Biochemist: A phenylalanine on one of the target's helices lies among several hydrophobic side chains of the binder. What are the two proteins?

Structural biologist: The target is a bacterial SET domain-containing protein, possibly just one domain of it, and the binder is a 69-residue miniprotein. Every structure and every effect on binding we discuss is computed, not measured.

Biochemist: The target sequence is: MRKSKFTPGGFDLAVKKARAGRGLFAQETIPKGVCIIEYVGRTLTAKEEETSRSRYLFEVTKKKTIDGWNKRNTARYINHSCRPNCEIEIRKKRVFVMSKRKIQPGEELGYNYGKSYFDSFLKPIGCRCLKCMPEKEWKKVSAKLKRKKKKA

The starting binder is: MSPLERARRRLEREGRRDPAARYGAILVDLAIRRGIILSEEEAESFYLYALERGRKFAESRDRPVITPQ

Here is the predicted structure of the unmutated complex.
């Protein structure tokens, strides 16, 4: 029996603290070119979409939006990266997260959210992905944040 | 409540009927998570900027709807 390219591989993943809140991290090696996980949720009508307060909406087509608020949708924790190790594939109106390269244990999964999101929401305050903020710089920023929390 | 937290709540309230405000709240929320602290005047300017960013995002044809937000 042949597996579909878009069958999630059941890899061990963990939700952990990341540079921009929470993120999804590989807990084992993930080969290049496989399906890691599906972004799942309830399909909204156009009317429901207009009034939704969910922060986990994914527009699959102009006529189909998935509300991924449900905690079963672990894919909701995948953050933006300017040098992503994952990419989105939309097939038959479903949303799949695919590996772009081999991913090692401990790596945070990331895909490119697109230019519009970056320009509107990340560029103005500084993107924290590994490309935009190398580890040395992040250590400095992280240390300052810990000092501010103690004084607050 | 900080000036940025007031701005976020304002945008969330306005966002019930205005997509620009709904999406603009994303920017303000991210700024708060980053520990950005603004004066009342700076927060008012940032609120207006967030509305503009939200409007441009709402008008984009190539945007995915954002999963982690």
């Amino acid at each position: 029996m042949r597996k579909s390219k878009f069958t999630p591989g059941g890899f061990d993943l963990a939700v952990k603290k990341a540079r921009a809140g929470r993120g999804l991290f590989a807990q084992e090696t993930i080969p290049k070119g496989v399906c890691i996980i599906e972004y799942v949720g309830r399909t909204l009508t156009a009317k429901e979409e207009e009034t939704s307060r969910s922060r986990y909406l994914f527009e699959v087509t102009k006529k189909k939006t998935i509300d991924g608020w449900n905690k079963r949708n672990t894919a909701r924790y995948i953050n933006h990266s300017c040098r992503p190790n994952c990419e989105i594939e939309i097939r038959k109106k479903r949303v799949f997260v695919m590996s772009k390269r081999k991913i090692q244990p401990g790596e945070e999964l990331g895909y490119n959210y697109g230019k519009s999101y970056f320009d509107s929401f990340l560029k103005p305050i500084g993107c924290r992905c590994l490309k935009c903020m190398p580890e040395k710089e992040w250590k400095k920023v992280s240390a300052k944040l810990k000092r501010k929390k103690k004084k607050a | 409540m900080s000036p940025l937290e007031r701005a976020r709540r304002r945008l969330e309230r306005e966002g019930r009927r205005d997509p620009a405000a709904r999406y603009g709240a994303i920017l303000v929320d991210l700024a708060i998570r980053r520990g950005i602290i603004l004066s009342e005047e700076e927060a008012e300017s940032f609120y207006l900027y967030a509305l503009e960013r939200g409007r441009k995002f709402a008008e984009s044809r190539d945007r995915p709807v954002i999963t982690p937000q």

How do they meet?

Structural biologist: The binder's second and third helices surround that phenylalanine, target Phe121, and nearby Ile125. Its tail runs past target Leu57, Glu59 and Tyr113. Each candidate carries mutations in the binder and is compared with the template, the best design so far.

Biochemist: What does Ile26Leu + Leu30Val + Val65Phe do?

Structural biologist: It ranks far worse. In the template, Ile26 and Leu30 rest against target Phe121, and Val65 against target Leu57. The candidate has no reliable placement, so altered helix packing and a bulky ring in the tail are both only suspects.

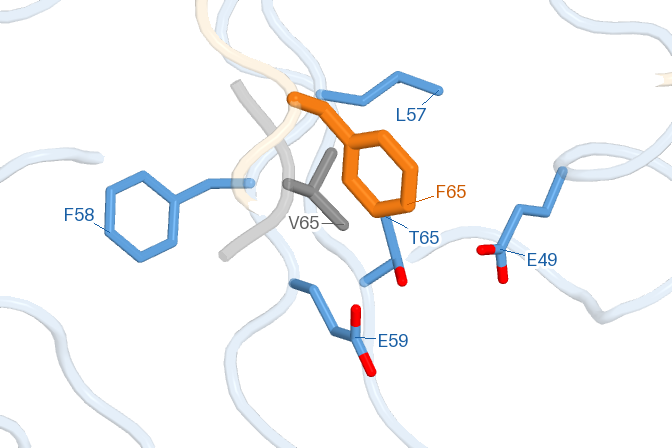
Val65Phe near target Leu57, Phe58 and Glu59, with the old side chain gray, the new one orange and target residues blue. The close-ups each come from a single predicted structure, whose polar contacts are dashed; the discussion ignores those that don't recur across predictions.

Biochemist: And Tyr23Phe + Arg33Lys + Arg53Tyr?

Structural biologist: A far poorer predicted binder, again without a trustworthy pose. Binder Tyr23 only grazes target Phe121, Arg33 sits near the similarly charged target Arg55, and binder Arg53 lies against target Ser120, hydrogen bonding through its backbone. These contacts don't reveal which mutation hurts.

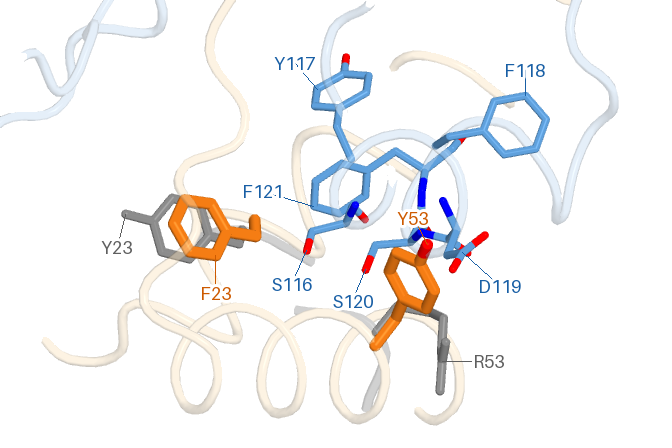
Arg53Tyr and Tyr23Phe, laid onto the template's pose, near target Tyr117, Ser120 and Phe121.

Biochemist: What about Arg34Gln alone?

Structural biologist: It is predicted to bind more tightly and becomes the template. Arg34, on the second helix, touches target Ile125 and Arg128, placing positive charge beside positive charge. Glutamine keeps that packing and a hydrogen bond to the backbone of target Gly126, so relief of repulsion is the likely benefit.

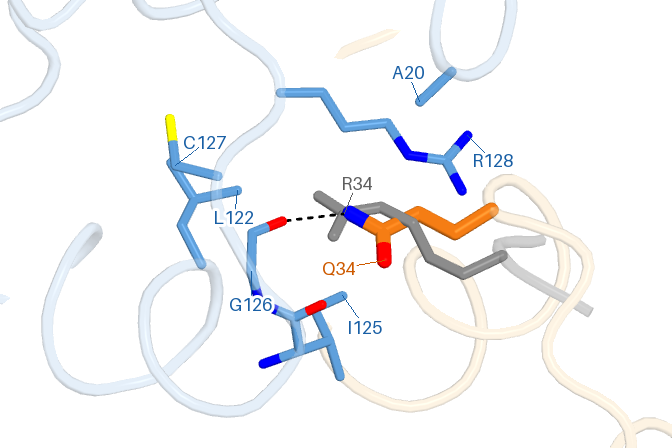
Arg34Gln beside target Ile125, Gly126 and Arg128.

Biochemist: How does Ala31Ile + Arg63Leu + Val65Leu fare?

Structural biologist: It ranks far worse. Ile31 makes fuller contact with target Ile125, but Leu63 cannot keep arginine's salt bridge to target Glu59. Leu65 also shifts toward Glu59, losing valine's backbone hydrogen bonds with target Leu57 and Phe58. The tail's losses plausibly outweigh the added packing.

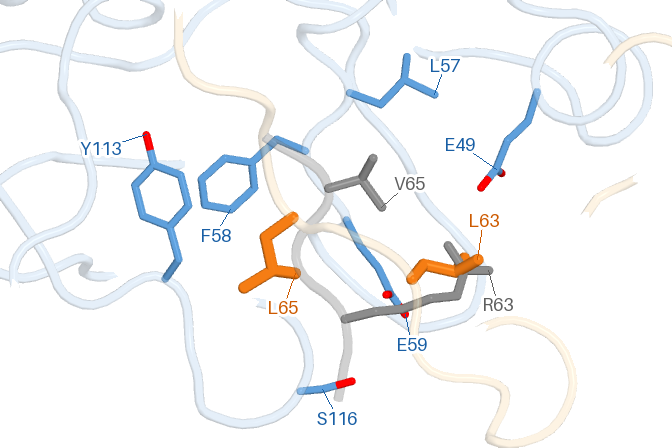
Val65Leu and Arg63Leu near target Leu57, Phe58 and Glu59.

Biochemist: Then Asp62Ser + Ile66Arg + Thr67Ser?

Structural biologist: It ranks about the same, and the template stays. Asp62 has little contact to lose, but Ile66 gives up packing on target Phe58, Tyr111 and Tyr113, and both it and Thr67 lose backbone pairing with the target. None of the new residues makes a lasting contact. The contacts don't explain why this costs so little.

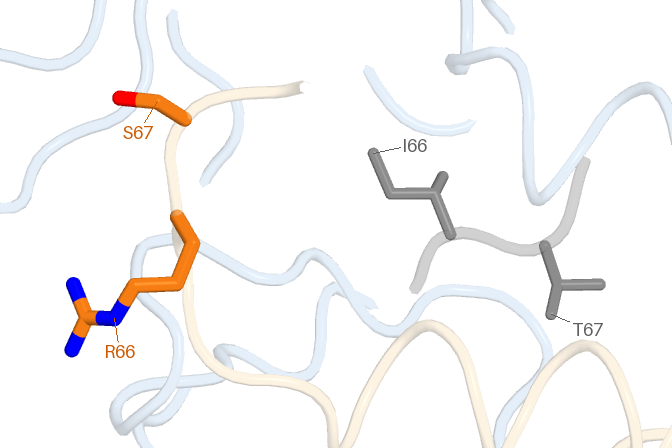
Ile66Arg and Thr67Ser, with the old binder laid onto the new pose and no target residue close enough to draw.

Biochemist: What happens with Glu12Pro + Gln34Arg + Gln69Val?

Structural biologist: It is predicted to bind more weakly. Pro12 removes the first helix's salt bridge to target Arg55, and Val69 loses the terminal glutamine's hydrogen bonds with target Arg22 and Tyr56. Arg34 restores the positive charge beside target Arg128, which fits the earlier result, though any of the three could contribute.

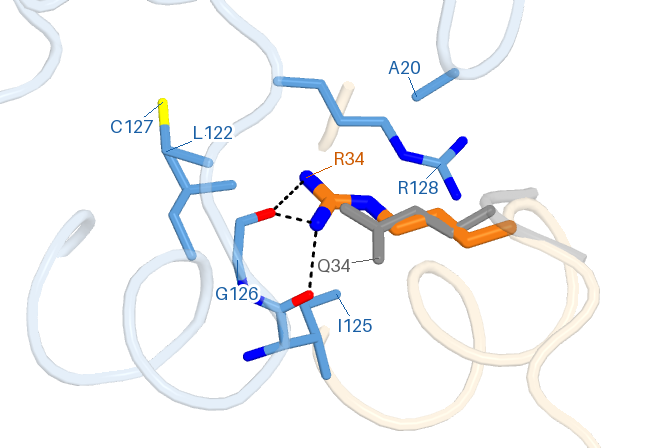
Gln34Arg beside target Ile125, Gly126 and Arg128.

Biochemist: And Pro64Arg + Thr67Leu + Pro68Arg?

Structural biologist: A better predicted binder, and all three carry forward. Arg64 reaches target Phe58, where proline only brushed the nearby tyrosines. Leu67 stays against target Arg55 without threonine's hydrogen bonds. Arg68 keeps contact with target Tyr113 and trades Tyr117 for Asn79. Longer side chains, and backbone amide hydrogens that proline lacks, may help the tail settle.

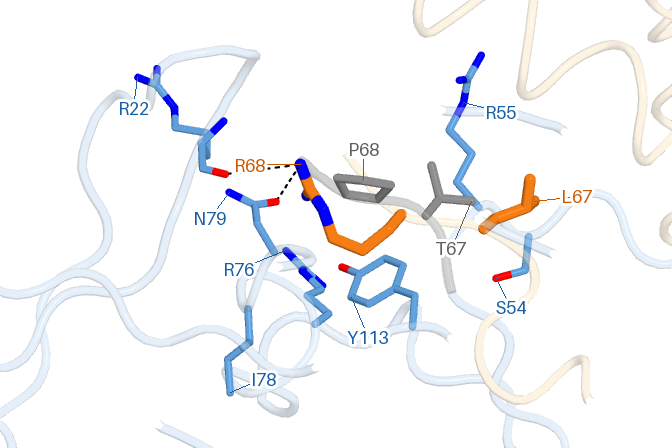
Pro68Arg and Thr67Leu near target Arg55, Asn79 and Tyr113.

Biochemist: What of Leu30Phe + Phe46Val + Val65Phe?

Structural biologist: It ranks far worse. The template's Leu30 meets target Phe121, its Phe46 on the third helix meets target Ile125, and its Val65 lightly touches target Leu57, Tyr113 and Tyr117. No dependable pose emerges, so crowding by the new rings, or a gap left at 46, remains conjecture.

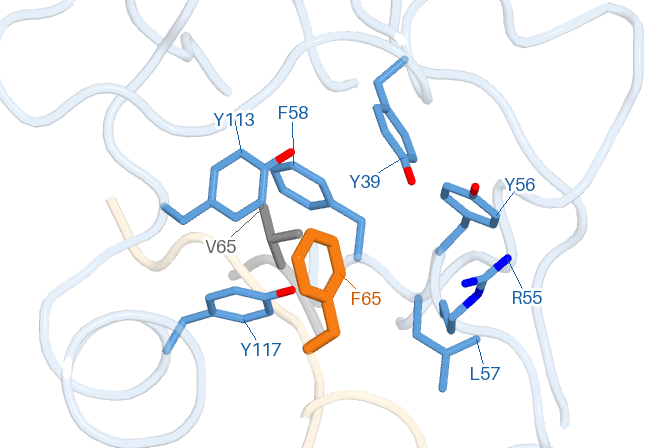
Val65Phe near target Leu57, Tyr113 and Tyr117.

Biochemist: How about Ile26Val + Gln34Tyr + Ile37Glu?

Structural biologist: This one is predicted to bind more tightly and takes over as the template. Val26 keeps target Phe121 but releases Tyr117. Tyr34 loses the hydrogen bond to target Gly126 while laying an uncharged ring against Ile125 and Arg128, a reasonable match for both. Glu37, like isoleucine, scarcely reaches target Lys148. Binder Arg22 also gains a salt bridge to target Glu49, and no single mutation can take the credit.

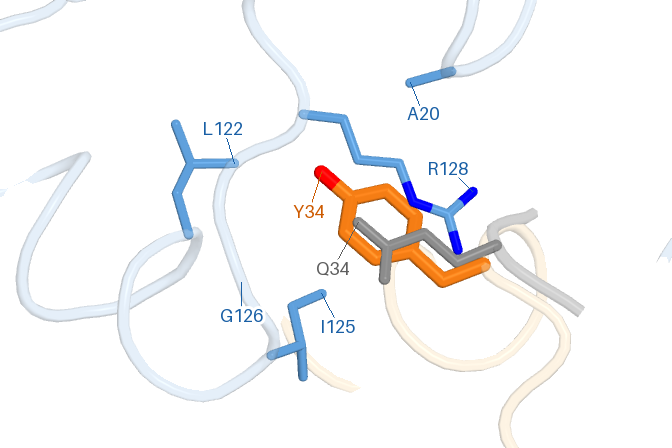
Gln34Tyr beside target Ile125, Gly126 and Arg128.

Biochemist: And Tyr34Asp + Phe57Asp + Val65Leu?

Structural biologist: A far poorer predicted binder, with no credible placement. Aspartates replace both the ring against target Ile125 and Arg128 and the third helix's Phe57, which covers target Ser116, Tyr117, Ser120 and Phe121. Short, charged side chains probably suit that packing badly. Leucine also replaces a valine now nestled among target Phe58, Tyr111, Tyr113 and Tyr117.

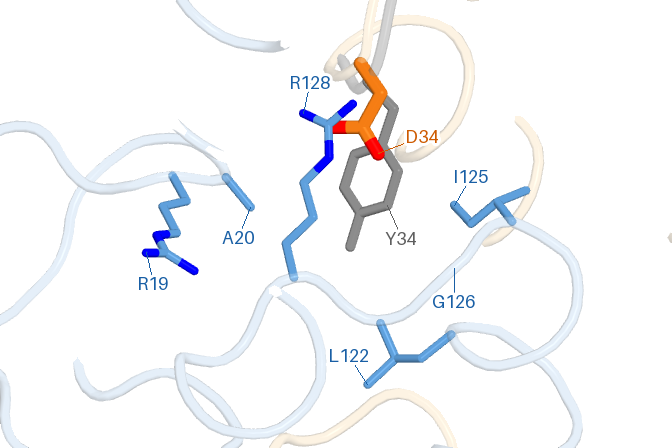
Tyr34Asp, laid onto the template's pose, near target Ile125 and Arg128.

Biochemist: What does Arg16Glu + Arg61Phe + Arg68Lys give?

Structural biologist: It ranks worse. Glu16 turns repulsion from target Arg53 into a salt bridge, and Phe61 makes closer contact with target Lys62. In this template, however, Arg68 hydrogen bonds to target Asn79 and the backbones of Arg22, Arg76 and Tyr77. Lys68 loses that network and lies against target Arg55 and Tyr56, perhaps canceling the gains.

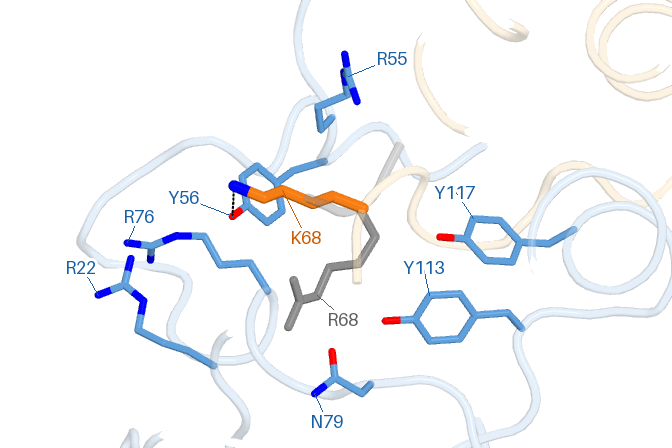
Arg68Lys near target Arg22, Tyr56, Arg76 and Asn79.

Biochemist: Then Val26Glu + Glu37Arg + Val65Ala?

Structural biologist: It is predicted to bind much more weakly. Glu26 hydrogen bonds to target Tyr117 but brings a charge against Phe121. Arg37 remains peripheral, near target Lys148. Ala65 only skims the aromatic residues that valine packs against. An underfilled pocket and a poorly placed charge are both plausible causes.

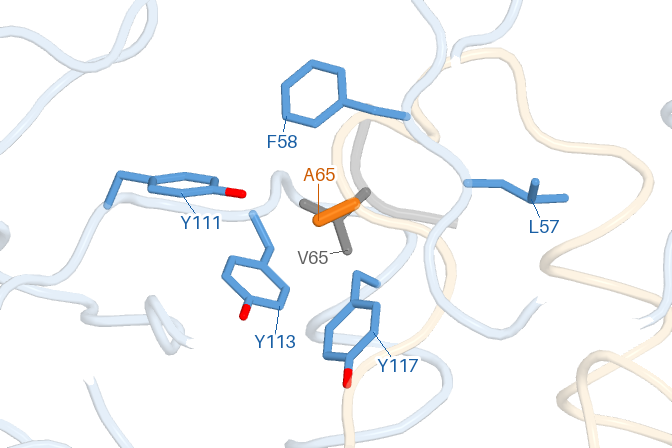
Val65Ala among target Phe58, Tyr111, Tyr113 and Tyr117.

Biochemist: What about Val26Ile + Arg64Pro + Arg68Pro?

Structural biologist: A poorer predicted binder, although Ile26 regains target Tyr117. Pro64 still touches target Phe58 but loses Ile90 and the hydrogen bonds to the backbones of Glu59 and Val60. Pro68 loses arginine's whole network. This fits the earlier gain when both prolines are replaced.

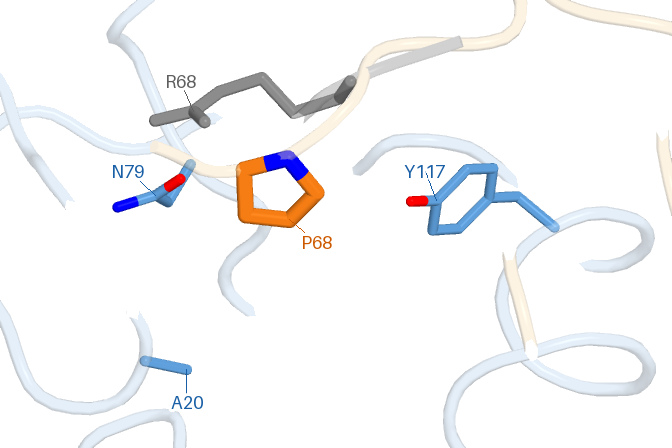
Arg68Pro, with the old binder laid onto the new pose, near target Ala20, Asn79 and Tyr117.

Biochemist: And Arg9Glu?

Structural biologist: Predicted binding is essentially unchanged, so it is not kept. Neither side chain at this first-helix position holds a steady contact with the target, which probably explains the indifference to charge. A salt bridge appears between binder Asp29 and target Arg55, without evident benefit.

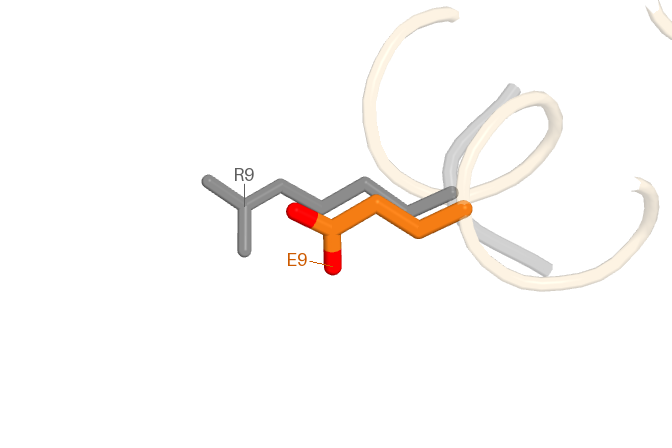
Arg9Glu, with no target residue close enough to draw.

Biochemist: How does Leu27Trp + Tyr34Gln + Arg64Thr do?

Structural biologist: It ranks far worse, and its pose is too uncertain to interpret. The template's Leu27 fits against target Phe121, Pro124 and Ile125, where tryptophan may be too large. Tyr34's ring goes too, as does Arg64's reach to target Phe58 and Ile90. Glutamine at 34 serves in earlier templates, so it seems an unlikely sole cause.

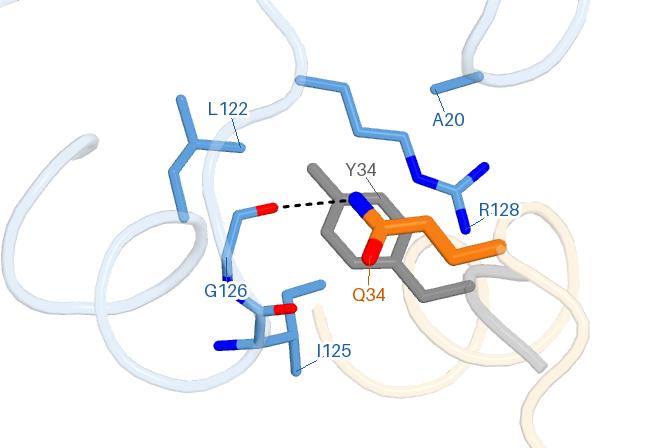
Tyr34Gln near target Ile125, Gly126 and Arg128.

Biochemist: And Leu27Trp + Phe46Ile + Arg68Lys?

Structural biologist: It is predicted to bind more weakly. Trp27 keeps target Phe121 but loses Pro124 and Ile125, and Ile46 gives up a slight touch on Ile125. Lys68 retains the hydrogen bond to target Asn79 but not those to the backbone, suggesting again that one amino group cannot replace arginine's broad guanidinium.

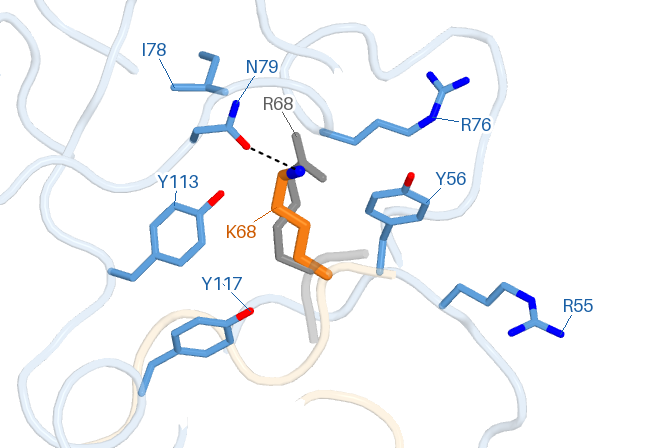
Arg68Lys near target Tyr56, Arg76, Asn79 and Tyr113.

Biochemist: What does Leu30Ile do?

Structural biologist: It ranks level with the template, which stays. Leucine contacts target Phe121, while isoleucine also reaches Tyr117, Leu122 and Ile125. Either seems to suit this hydrophobic patch, and more contacts need not improve a prediction.

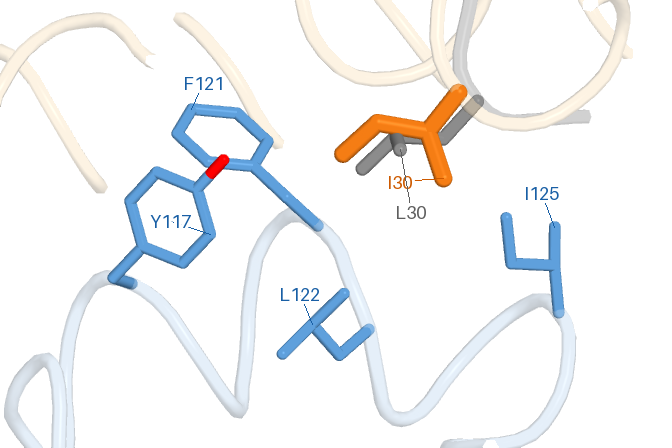
Leu30Ile near target Tyr117, Phe121, Leu122 and Ile125.

Biochemist: Which design is best overall?

Structural biologist: The one carrying Ile26Val + Arg34Tyr + Ile37Glu + Pro64Arg + Thr67Leu + Pro68Arg. It is a far better predicted binder than the start, with a confidently modelled interface. Its sequence is: MSPLERARRRLEREGRRDPAARYGAVLVDLAIRYGIELSEEEAESFYLYALERGRKFAESRDRRVILRQ

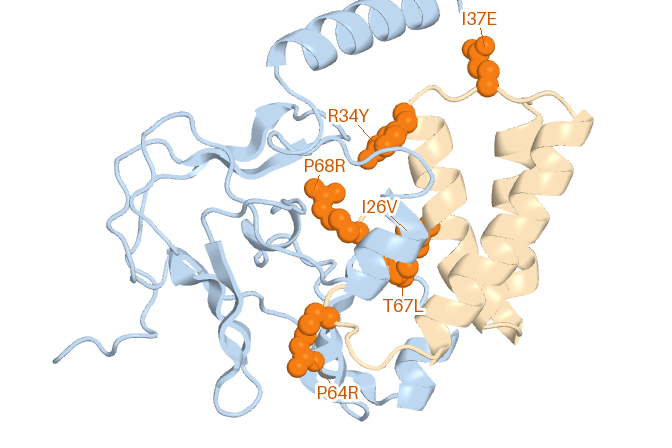
The final complex, with the target pale blue, the binder pale orange and side chains that differ from the start as orange spheres.

Biochemist: So what does this target want from a binder?

Structural biologist: Around target Phe121 and Ile125, the predictions favor medium-sized aliphatic side chains at binder positions 26, 27 and 30, with phenylalanine at 57. Beside target Arg128, they favor an uncharged residue at 34. Glutamine beats arginine in a direct comparison, and tyrosine features in the best design.

In the tail, they favor backbone pairing with target Leu57 and Glu59, and arginine at 63 for a salt bridge to Glu59. They also favor arginine at 64 against target Phe58, valine at 65 among the aromatic rings, and arginine at 68 to reach Asn79 and nearby backbone carbonyls.

They disfavor charge at 26 or 57, large rings at 27 or 30, proline at 64 or 68, and lysine at 68. Every candidate replacing Val65, whether with something larger or smaller, ranks far worse. Those mutations all come in combinations, so each warning is an inference.